Designing a minibinder against a bacterial carrier domain

The target is a bacterial carrier domain-containing protein, and the sequence used here may be just one domain of it. Its site spans helices and loops, where a largely hydrophobic surface lies among acidic, basic and small polar side chains.

Target sequence: MSGRDRVEAEVLRVLRAAAPAARAVTPDDRLLEDLGLAPADVTRLAWDIEQALGADIPRDDLASVFTVRALIDLVDQHYDPLTAEPRHGWHM

The starting binder is a helical minibinder of 69 residues: MSIIEKELLAEVERLAKEYRATPEQIQNMQWAAGIWAIDYMEKNGATDTAELRAKYVAKFVRFVKKNIL

Backbone model:
């Protein structure tokens, strides 16, 4: 599984858990208009993705992300599969 | 609504008039203001001052001019 494939899988997993109803989440979906996700929701989801992948997503870049595809692209840009580790508190 | 969010949205209104922004540009600026306000409060909520807000607002104005307007 490529690093891009892992990013895509994790972003979609997080979005499906947050989006209401049993609808497919696709890369062309708009975060607000199609999935009903407000800025606070997307900020929280970005945190979850950072913890799961060991990535750091710049918040000012997040302000230009309006679609699922753009979110995947941003996360992929900041995910290094060779060094990334899922995050929990130190020893806990 | 936080003080920083109110200030960012006031700048959105001012810039929308100055640049004759389209409805889509206004919506995108409002979206960005929401994200930036949350980011500010996470980093600076305990030390929220007018000076820190003013610096952040200036950065936001540069951001929206570059990326949205």
């Amino acid at each position: 599984m490529s690093g891009r494939d892992r990013v895509e899988a994790e972003v979609l997993r997080v979005l499906r858990a947050a989006a209401p109803a049993a609808r497919a989440v696709t890369p062309d979906d708009r975060l607000l208009e199609d999935l009903g996700l407000a800025p606070a929701d997307v900020t929280r989801l970005a945190w979850d993705i950072e913890q799961a992948l060991g990535a750091d997503i710049p918040r000012d870049d997040l302000a230009s992300v309006f679609t699922v595809r753009a979110l995947i692209d941003l996360v992929d840009q900041h995910y290094d599969p060779l060094t990334a580790e899922p995050r929990h508190g130190w020893h806990m | 609504m936080s003080i920083i969010e109110k200030e960012l949205l006031a700048e959105v209104e001012r810039l929308a008039k100055e640049y004759r922004a389209t409805p889509e540009q206004i919506q995108n600026m409002q979206w960005a203001a929401g994200i930036w306000a949350i980011d500010y409060m996470e980093k600076n909520g305990a030390t929220d001052t007018a000076e820190l807000r003013a610096k952040y607002v200036a950065k936001f104005v540069r951001f929206v001019k570059k990326n949205i307007l």

All structures and binding outcomes here are computational estimates, and none has been measured. Each mutant is made from, and compared with, the best design so far, called the parent. The first parent is the starting binder, which the model cannot place on the target with confidence.

1. Arginine in place of Asn28, with phenylalanine in place of Trp36, is predicted to stabilize the complex greatly. The binder now takes a defined position, with its second helix setting Arg28 against target Phe66 and Phe36 against target Ala63. Arginine's long side chain can lie along an aromatic ring, and phenylalanine may fit where tryptophan is too bulky, but their contributions cannot be separated. This mutant becomes the parent.

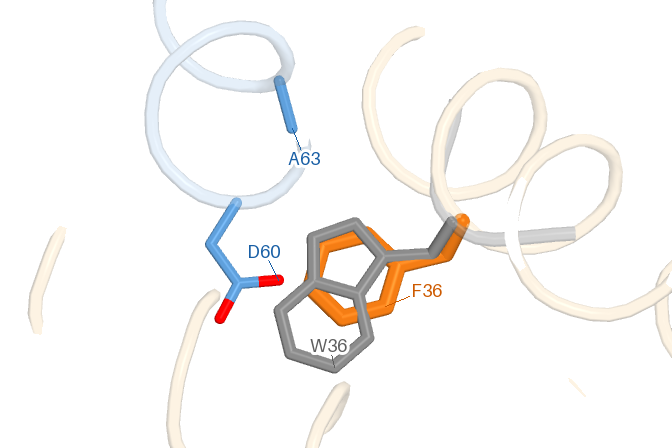
Phenylalanine (orange) in place of Trp36 (gray), near target Asp60 and Ala63 (blue). Throughout, dashed lines are the polar contacts of just the one model drawn; a bond that most other predictions lack is treated as absent in the text.

2. With lysine in place of Arg28, predicted affinity decreases. Lysine still lies against target Phe66, but binder Trp31 shifts from target Leu37 to target Ala63, and binder Phe63 leaves target Ser64. The positive charge is preserved, so arginine's reach or flat guanidinium group probably matters. The parent keeps Arg28.

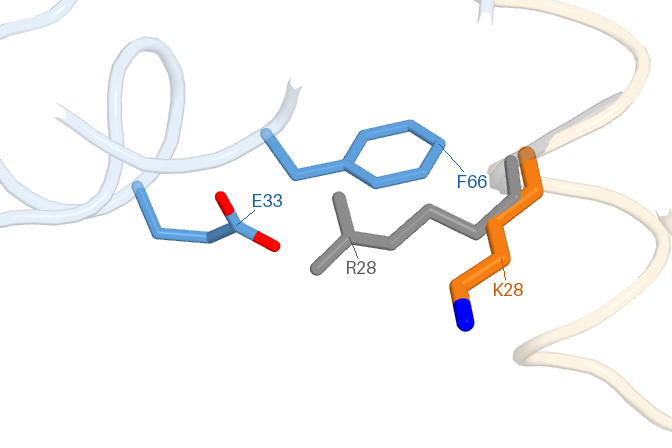
Lysine in place of Arg28, near target Glu33 and Phe66.

3. Methionine in place of Arg28 and leucine in place of Ala32 give a mutant that is far less likely to bind, by the model. No reliable placement remains. In the parent, Arg28 rests on target Phe66, while Ala32, a helical turn away, grazes target Ala63. Leucine could crowd that narrow gap, and methionine lacks the guanidinium group, so either mutation could be responsible. Neither is kept.

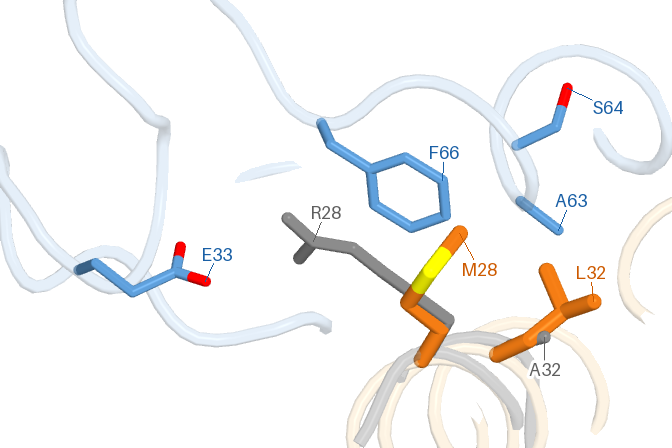
Methionine in place of Arg28 and leucine in place of Ala32, laid onto the parent's pose beside target Glu33, Ala63, Ser64 and Phe66.

4. Alanine in place of Gly34, with tryptophan in place of Phe36, is predicted to destabilize the complex greatly. The model again finds no dependable arrangement. In the parent, Gly34 just brushes target Pro39, where even a methyl group might intrude, and Phe36 covers target Ala63. Tryptophan also occupies position 36 in the starting binder, which casts suspicion on it without clearing the alanine. The parent stands.

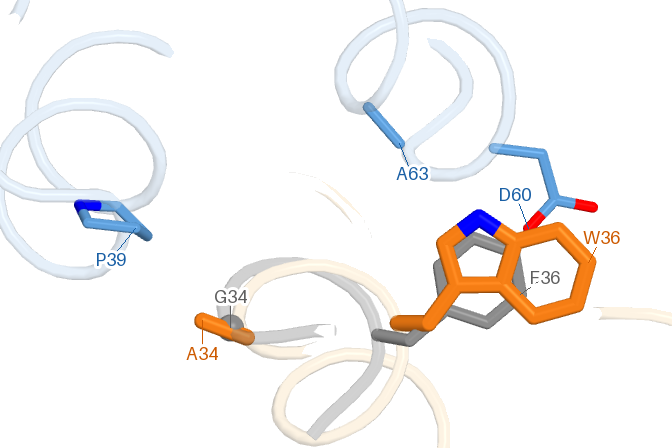
Tryptophan in place of Phe36 and alanine in place of Gly34, with target Pro39, Asp60 and Ala63.

5. A mutant with leucine in place of Ile38 and aspartate in place of Phe63 far outperforms the parent in silico. Leu38 keeps isoleucine's contacts with target Pro39 and Ala40 but drops target Thr43. On the binder's third helix, Phe63 lies against target Ala63 and Ser64, whereas Asp63 only skims target Asp60 and Ser64. Binder Trp31 trades packing on target Leu37 and Ala38 for packing on target Leu31 and a hydrogen bond to the target's Leu37 backbone, and binder Gln27 reaches target Leu32. Better seating of the tryptophan may explain the gain. Both mutations are carried forward.

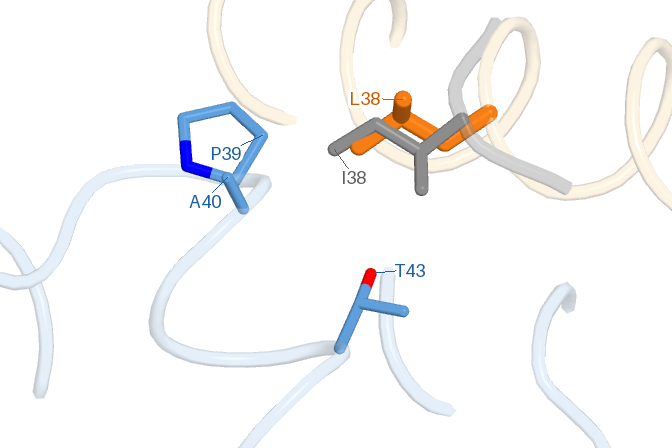
Leucine in place of Ile38, beside target Pro39, Ala40 and Thr43.

6. With isoleucine in place of Leu38 and phenylalanine in place of Asn67, predicted affinity decreases sharply. Ile38 restores the contact with target Thr43, while Phe67, near the binder's C-terminus, touches target Ser64 without asparagine's hydrogen bond. Isoleucine branches closer to the backbone than leucine and may seat the helix less well, though this pair alone cannot establish that. Both are discarded.

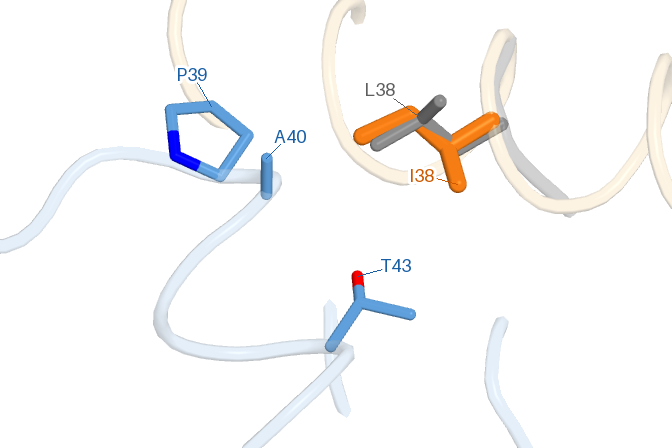
Isoleucine in place of Leu38, beside target Pro39, Ala40 and Thr43.

7. Leucine in place of Arg28 and aspartate in place of Lys59 make the design far less likely to bind, by the model. It no longer docks convincingly. In the current parent, Arg28 forms a salt bridge with target Glu33, and Lys59, on the third helix, forms one with target Asp60. The mutations remove both positive charges and put a negative one where it could repel target Asp60, a plausible cause of the loss. The parent is retained.

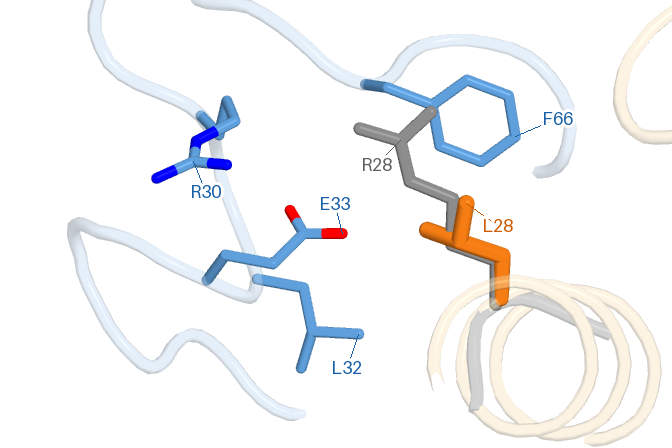
Leucine in place of Arg28, laid onto the parent's pose near target Arg30, Leu32, Glu33 and Phe66.

8. Aspartate in place of Gln27, with phenylalanine in place of Asn67, leaves predicted affinity about the same. The shorter Asp27 loses most of the contact with target Leu32, Phe67 again cannot hydrogen-bond to target Ser64, and binder Asp39 comes close to the like-charged target Asp60. Unless opposing effects cancel, these changes cost little, which points toward Ile38 as the main liability in mutant 6. The parent stays.

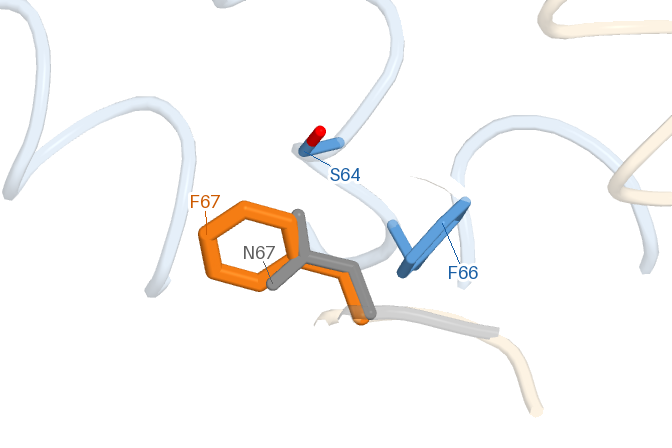
Phenylalanine in place of Asn67, near target Ser64 and Phe66.

9. The mutant with histidine in place of Phe36 and valine in place of Ile68 underperforms badly in silico. Histidine meets target Asp60 and Ala63 as phenylalanine does, but is more polar, and the shorter valine loses isoleucine's contact with target Phe66. Binder Trp31 also settles back against target Leu37 and Ala38, moving its hydrogen bond from the backbone of target Leu37 to that of target Val65. Poorer hydrophobic packing at either mutated position could be responsible, and neither mutation is kept.

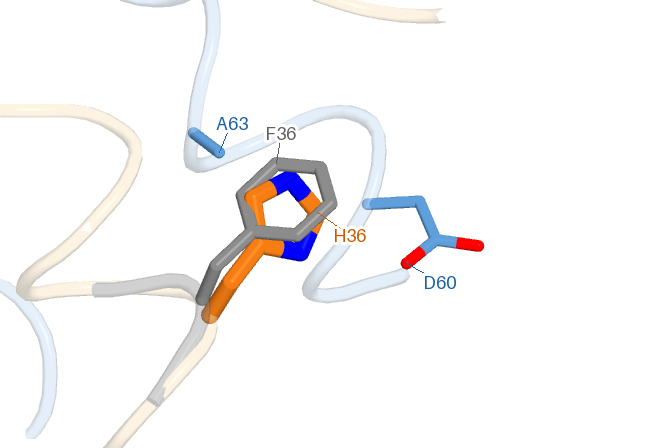
Histidine in place of Phe36, beside target Asp60 and Ala63.

10. Methionine in place of Ile35, with proline in place of Lys59, is predicted to destabilize the complex greatly. The binder's position becomes uncertain. The parent's Ile35 sits centrally among target Pro39, Val42, Leu62 and Ala63, where a longer, flexible chain may fit poorly. Proline cannot form the salt bridge to target Asp60 and tends to break helices. Either could suffice, and the parent is unchanged.

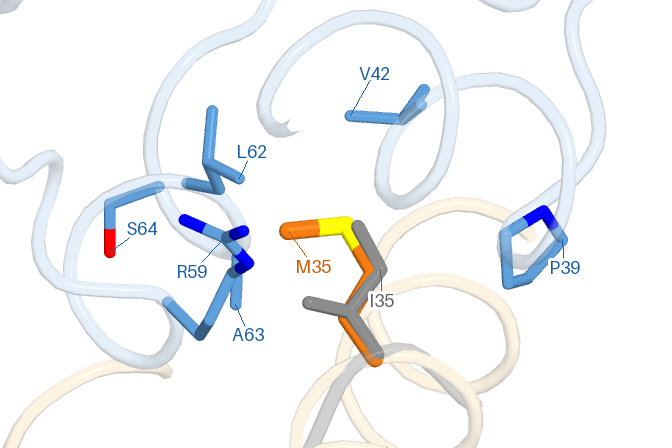
Methionine in place of Ile35, laid onto the parent's pose among target Pro39, Val42, Leu62 and Ala63.

11. With proline in place of Ala50 and lysine in place of Ala54, predicted affinity decreases. Both positions lie on the binder's third helix and make no lasting contact with the target before or after, so contacts do not explain the result. Both alanines stay.

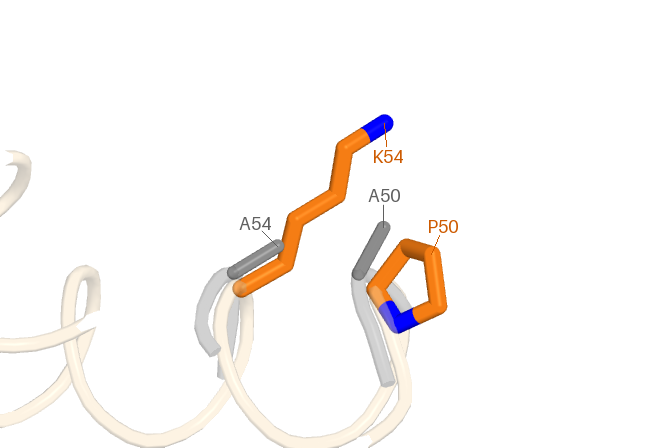
Proline in place of Ala50 and lysine in place of Ala54, with no target residue near enough to draw.

12. Phenylalanine in place of Trp31 and methionine in place of Asn67 yield a design less likely to bind, by the model. Trp31 contacts target Leu31, Leu32, Pro39, Val42 and Phe66 and hydrogen-bonds to the target's Leu37 backbone. The mutant docks differently, with Phe31 against target Val42, Leu62 and Ala63, and Met67 disengaged from target Ser64. Phenylalanine is smaller and lacks the ring NH, so it may anchor the helix less well, although its effect is not isolated. The parent stands.

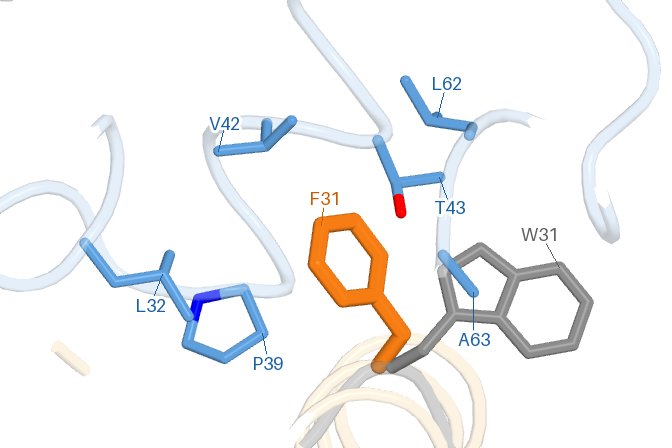
Phenylalanine in place of Trp31, with the parent laid onto the new pose, near target Leu32, Pro39, Val42, Thr43, Leu62 and Ala63.

13. Tryptophan in place of Arg28 causes a large decrease in predicted affinity. The ring lies against target Leu32, Glu33 and Phe66, but a hydrogen bond replaces the salt bridge to target Glu33, and binder Ile35 loses target Leu62. Broader packing apparently cannot substitute for arginine. Together with the lysine result, this suggests that both charge and shape count here, and Arg28 remains.

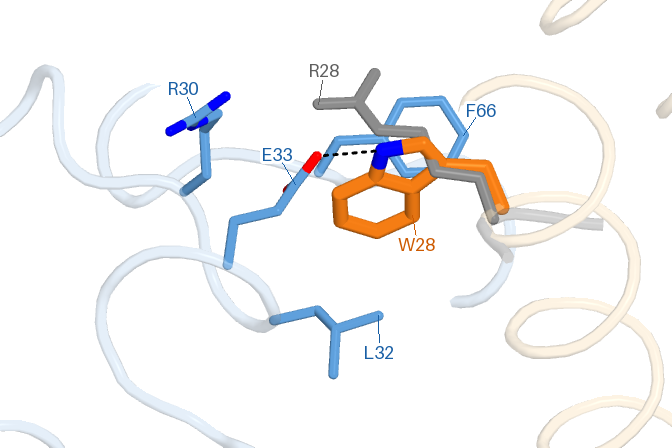
Tryptophan in place of Arg28, near target Arg30, Leu32, Glu33 and Phe66.

14. Methionine in place of Asp63 is predicted to stabilize the complex. Where aspartate hardly reaches target Asp60 and Ser64, methionine settles against target Ala63 and Ser64. Adding nonpolar packing and removing a negative charge near target Asp60 probably both help. The gain comes even though binder Ile35 loses target Leu62 and binder Asn67 loses its hydrogen bond to target Ser64, so neither contact seems essential. This mutant becomes the parent.

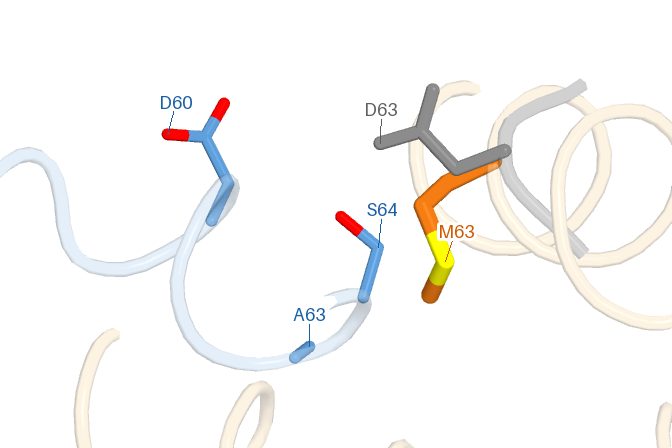
Methionine in place of Asp63, beside target Asp60, Ala63 and Ser64.

15. With glutamine in place of Leu38 and tyrosine in place of Asn67, the design underperforms in silico. Gln38 keeps target Ala40 and hydrogen-bonds to target Thr43 but leaves target Pro39, while Tyr67 touches target Ser64 as asparagine does. The polar bond may not repay the lost cover on the proline ring, though tyrosine could also contribute. Neither is adopted.

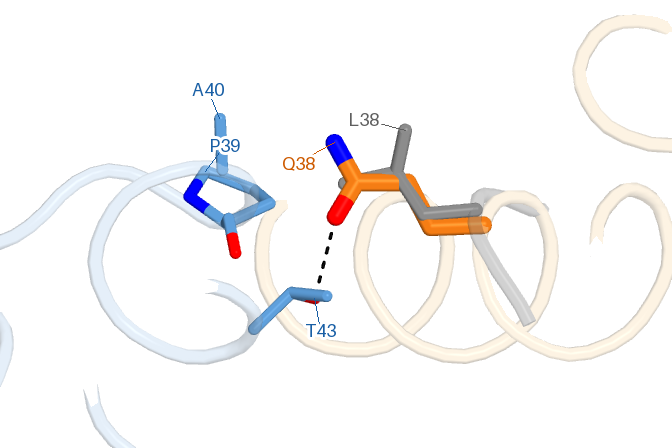
Glutamine in place of Leu38, beside target Pro39, Ala40 and Thr43.

16. Phenylalanine in place of Leu38, with arginine in place of Lys59, is predicted to destabilize the complex greatly. Phe38 misses target Pro39 and lies along target Ala40, Thr43 and Arg44. Binder Arg59 keeps the salt bridge to target Asp60 but not lysine's packing. Although binder Gln27 gains a hydrogen bond to target Glu33, binder Arg28 loses its salt bridge, Trp31 its backbone hydrogen bond, and Met63 its contact with target Ser64. The bulkier side chains may shift the whole interface, and both are rejected.

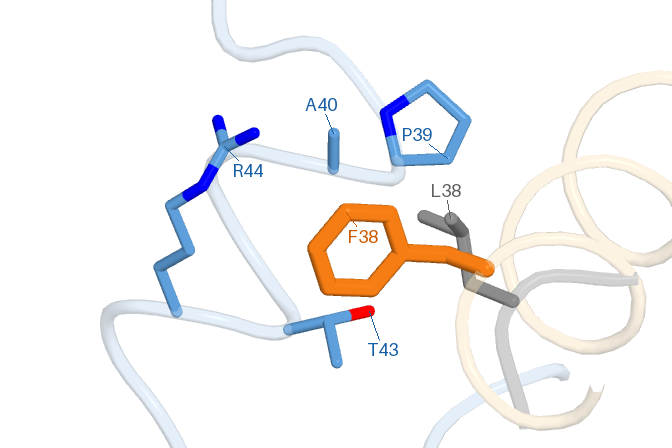
Phenylalanine in place of Leu38, near target Pro39, Ala40, Thr43 and Arg44.

17. Aspartate in place of Leu38 makes the design far less likely to bind, by the model. It hydrogen-bonds to target Thr43 but gives up packing on target Pro39 and Ala40, and binder Lys59 no longer lies snugly against target Asp60. This single mutation suggests that a short, charged side chain poorly suits that nonpolar patch. Leu38 stays.

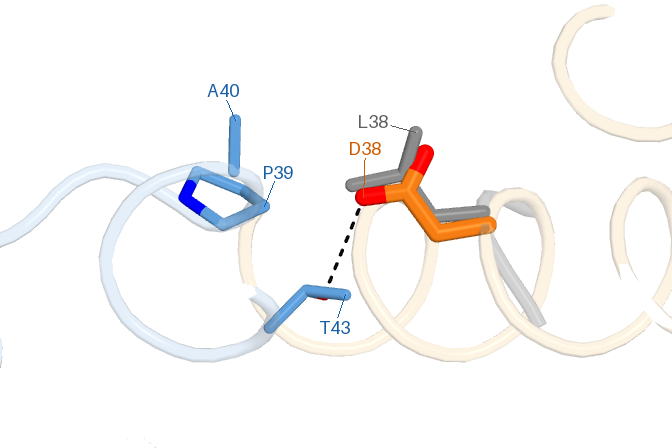
Aspartate in place of Leu38, beside target Pro39, Ala40 and Thr43.

18. With glutamate in place of Asn67, predicted affinity decreases. Both residues touch target Ser64, so the contacts offer no clear explanation. Extra negative charge may be unwelcome near a site with acidic residues of its own. The parent keeps Asn67.

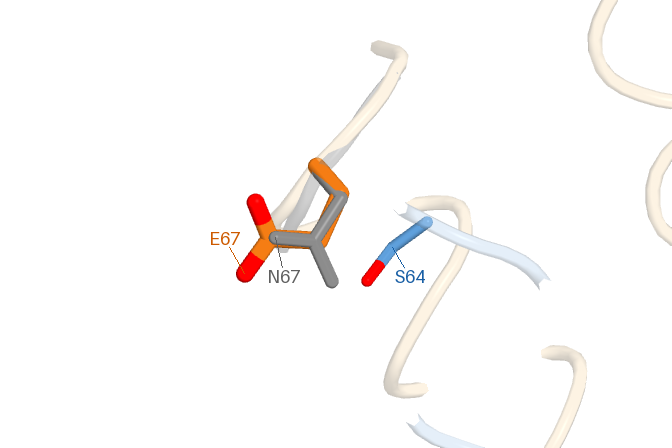
Glutamate in place of Asn67, beside target Ser64.

The best design overall is mutant 14: MSIIEKELLAEVERLAKEYRATPEQIQRMQWAAGIFALDYMEKNGATDTAELRAKYVAKFVRMVKKNIL

It carries arginine in place of Asn28, phenylalanine in place of Trp36, leucine in place of Ile38 and methionine in place of Phe63. It far outperforms the starting binder in silico, and its interface is predicted with confidence.

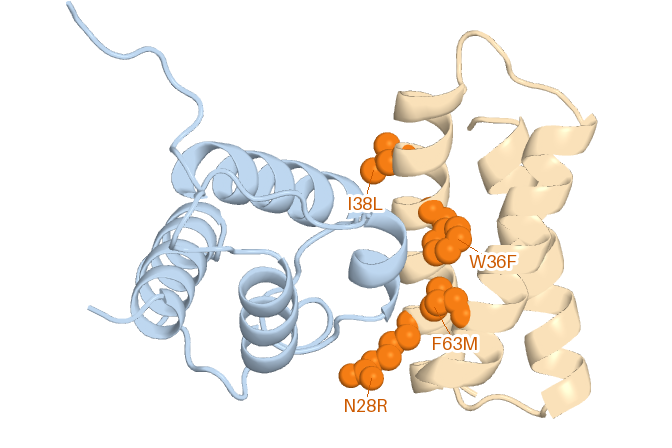
The final complex, with the target pale blue, the binder pale orange and the side chains that differ from the start as orange spheres.

Against this target, the predictions favor a hydrophobic face on the binder's second helix. Trp31 lies among the target's nonpolar side chains and hydrogen-bonds to its Leu37 backbone, Ile35 covers target Pro39, Val42 and Ala63, and Phe36 meets target Asp60 and Ala63. Leucine is the preferred cover for target Pro39 and Ala40 from position 38. On the third helix, Met63 packs against target Ala63 and Ser64, and Ile68 against target Phe66. Positive charges flank this face, with binder Arg28 paired with target Glu33 and binder Lys59 with target Asp60. Single mutations support the choices at positions 28, 38 and 63, while the others rest on contacts and paired mutations.

The predictions disfavor replacing binder Arg28, even with lysine, and placing acidic residues at binder positions 38, 63 or 67. Less certainly, they argue against enlarging Ala32 or Gly34, shrinking Trp31, or introducing proline into the third helix. They also discourage reaching for target Thr43 from position 38, since every design seen to make that contact underperforms its leucine-bearing counterpart in silico.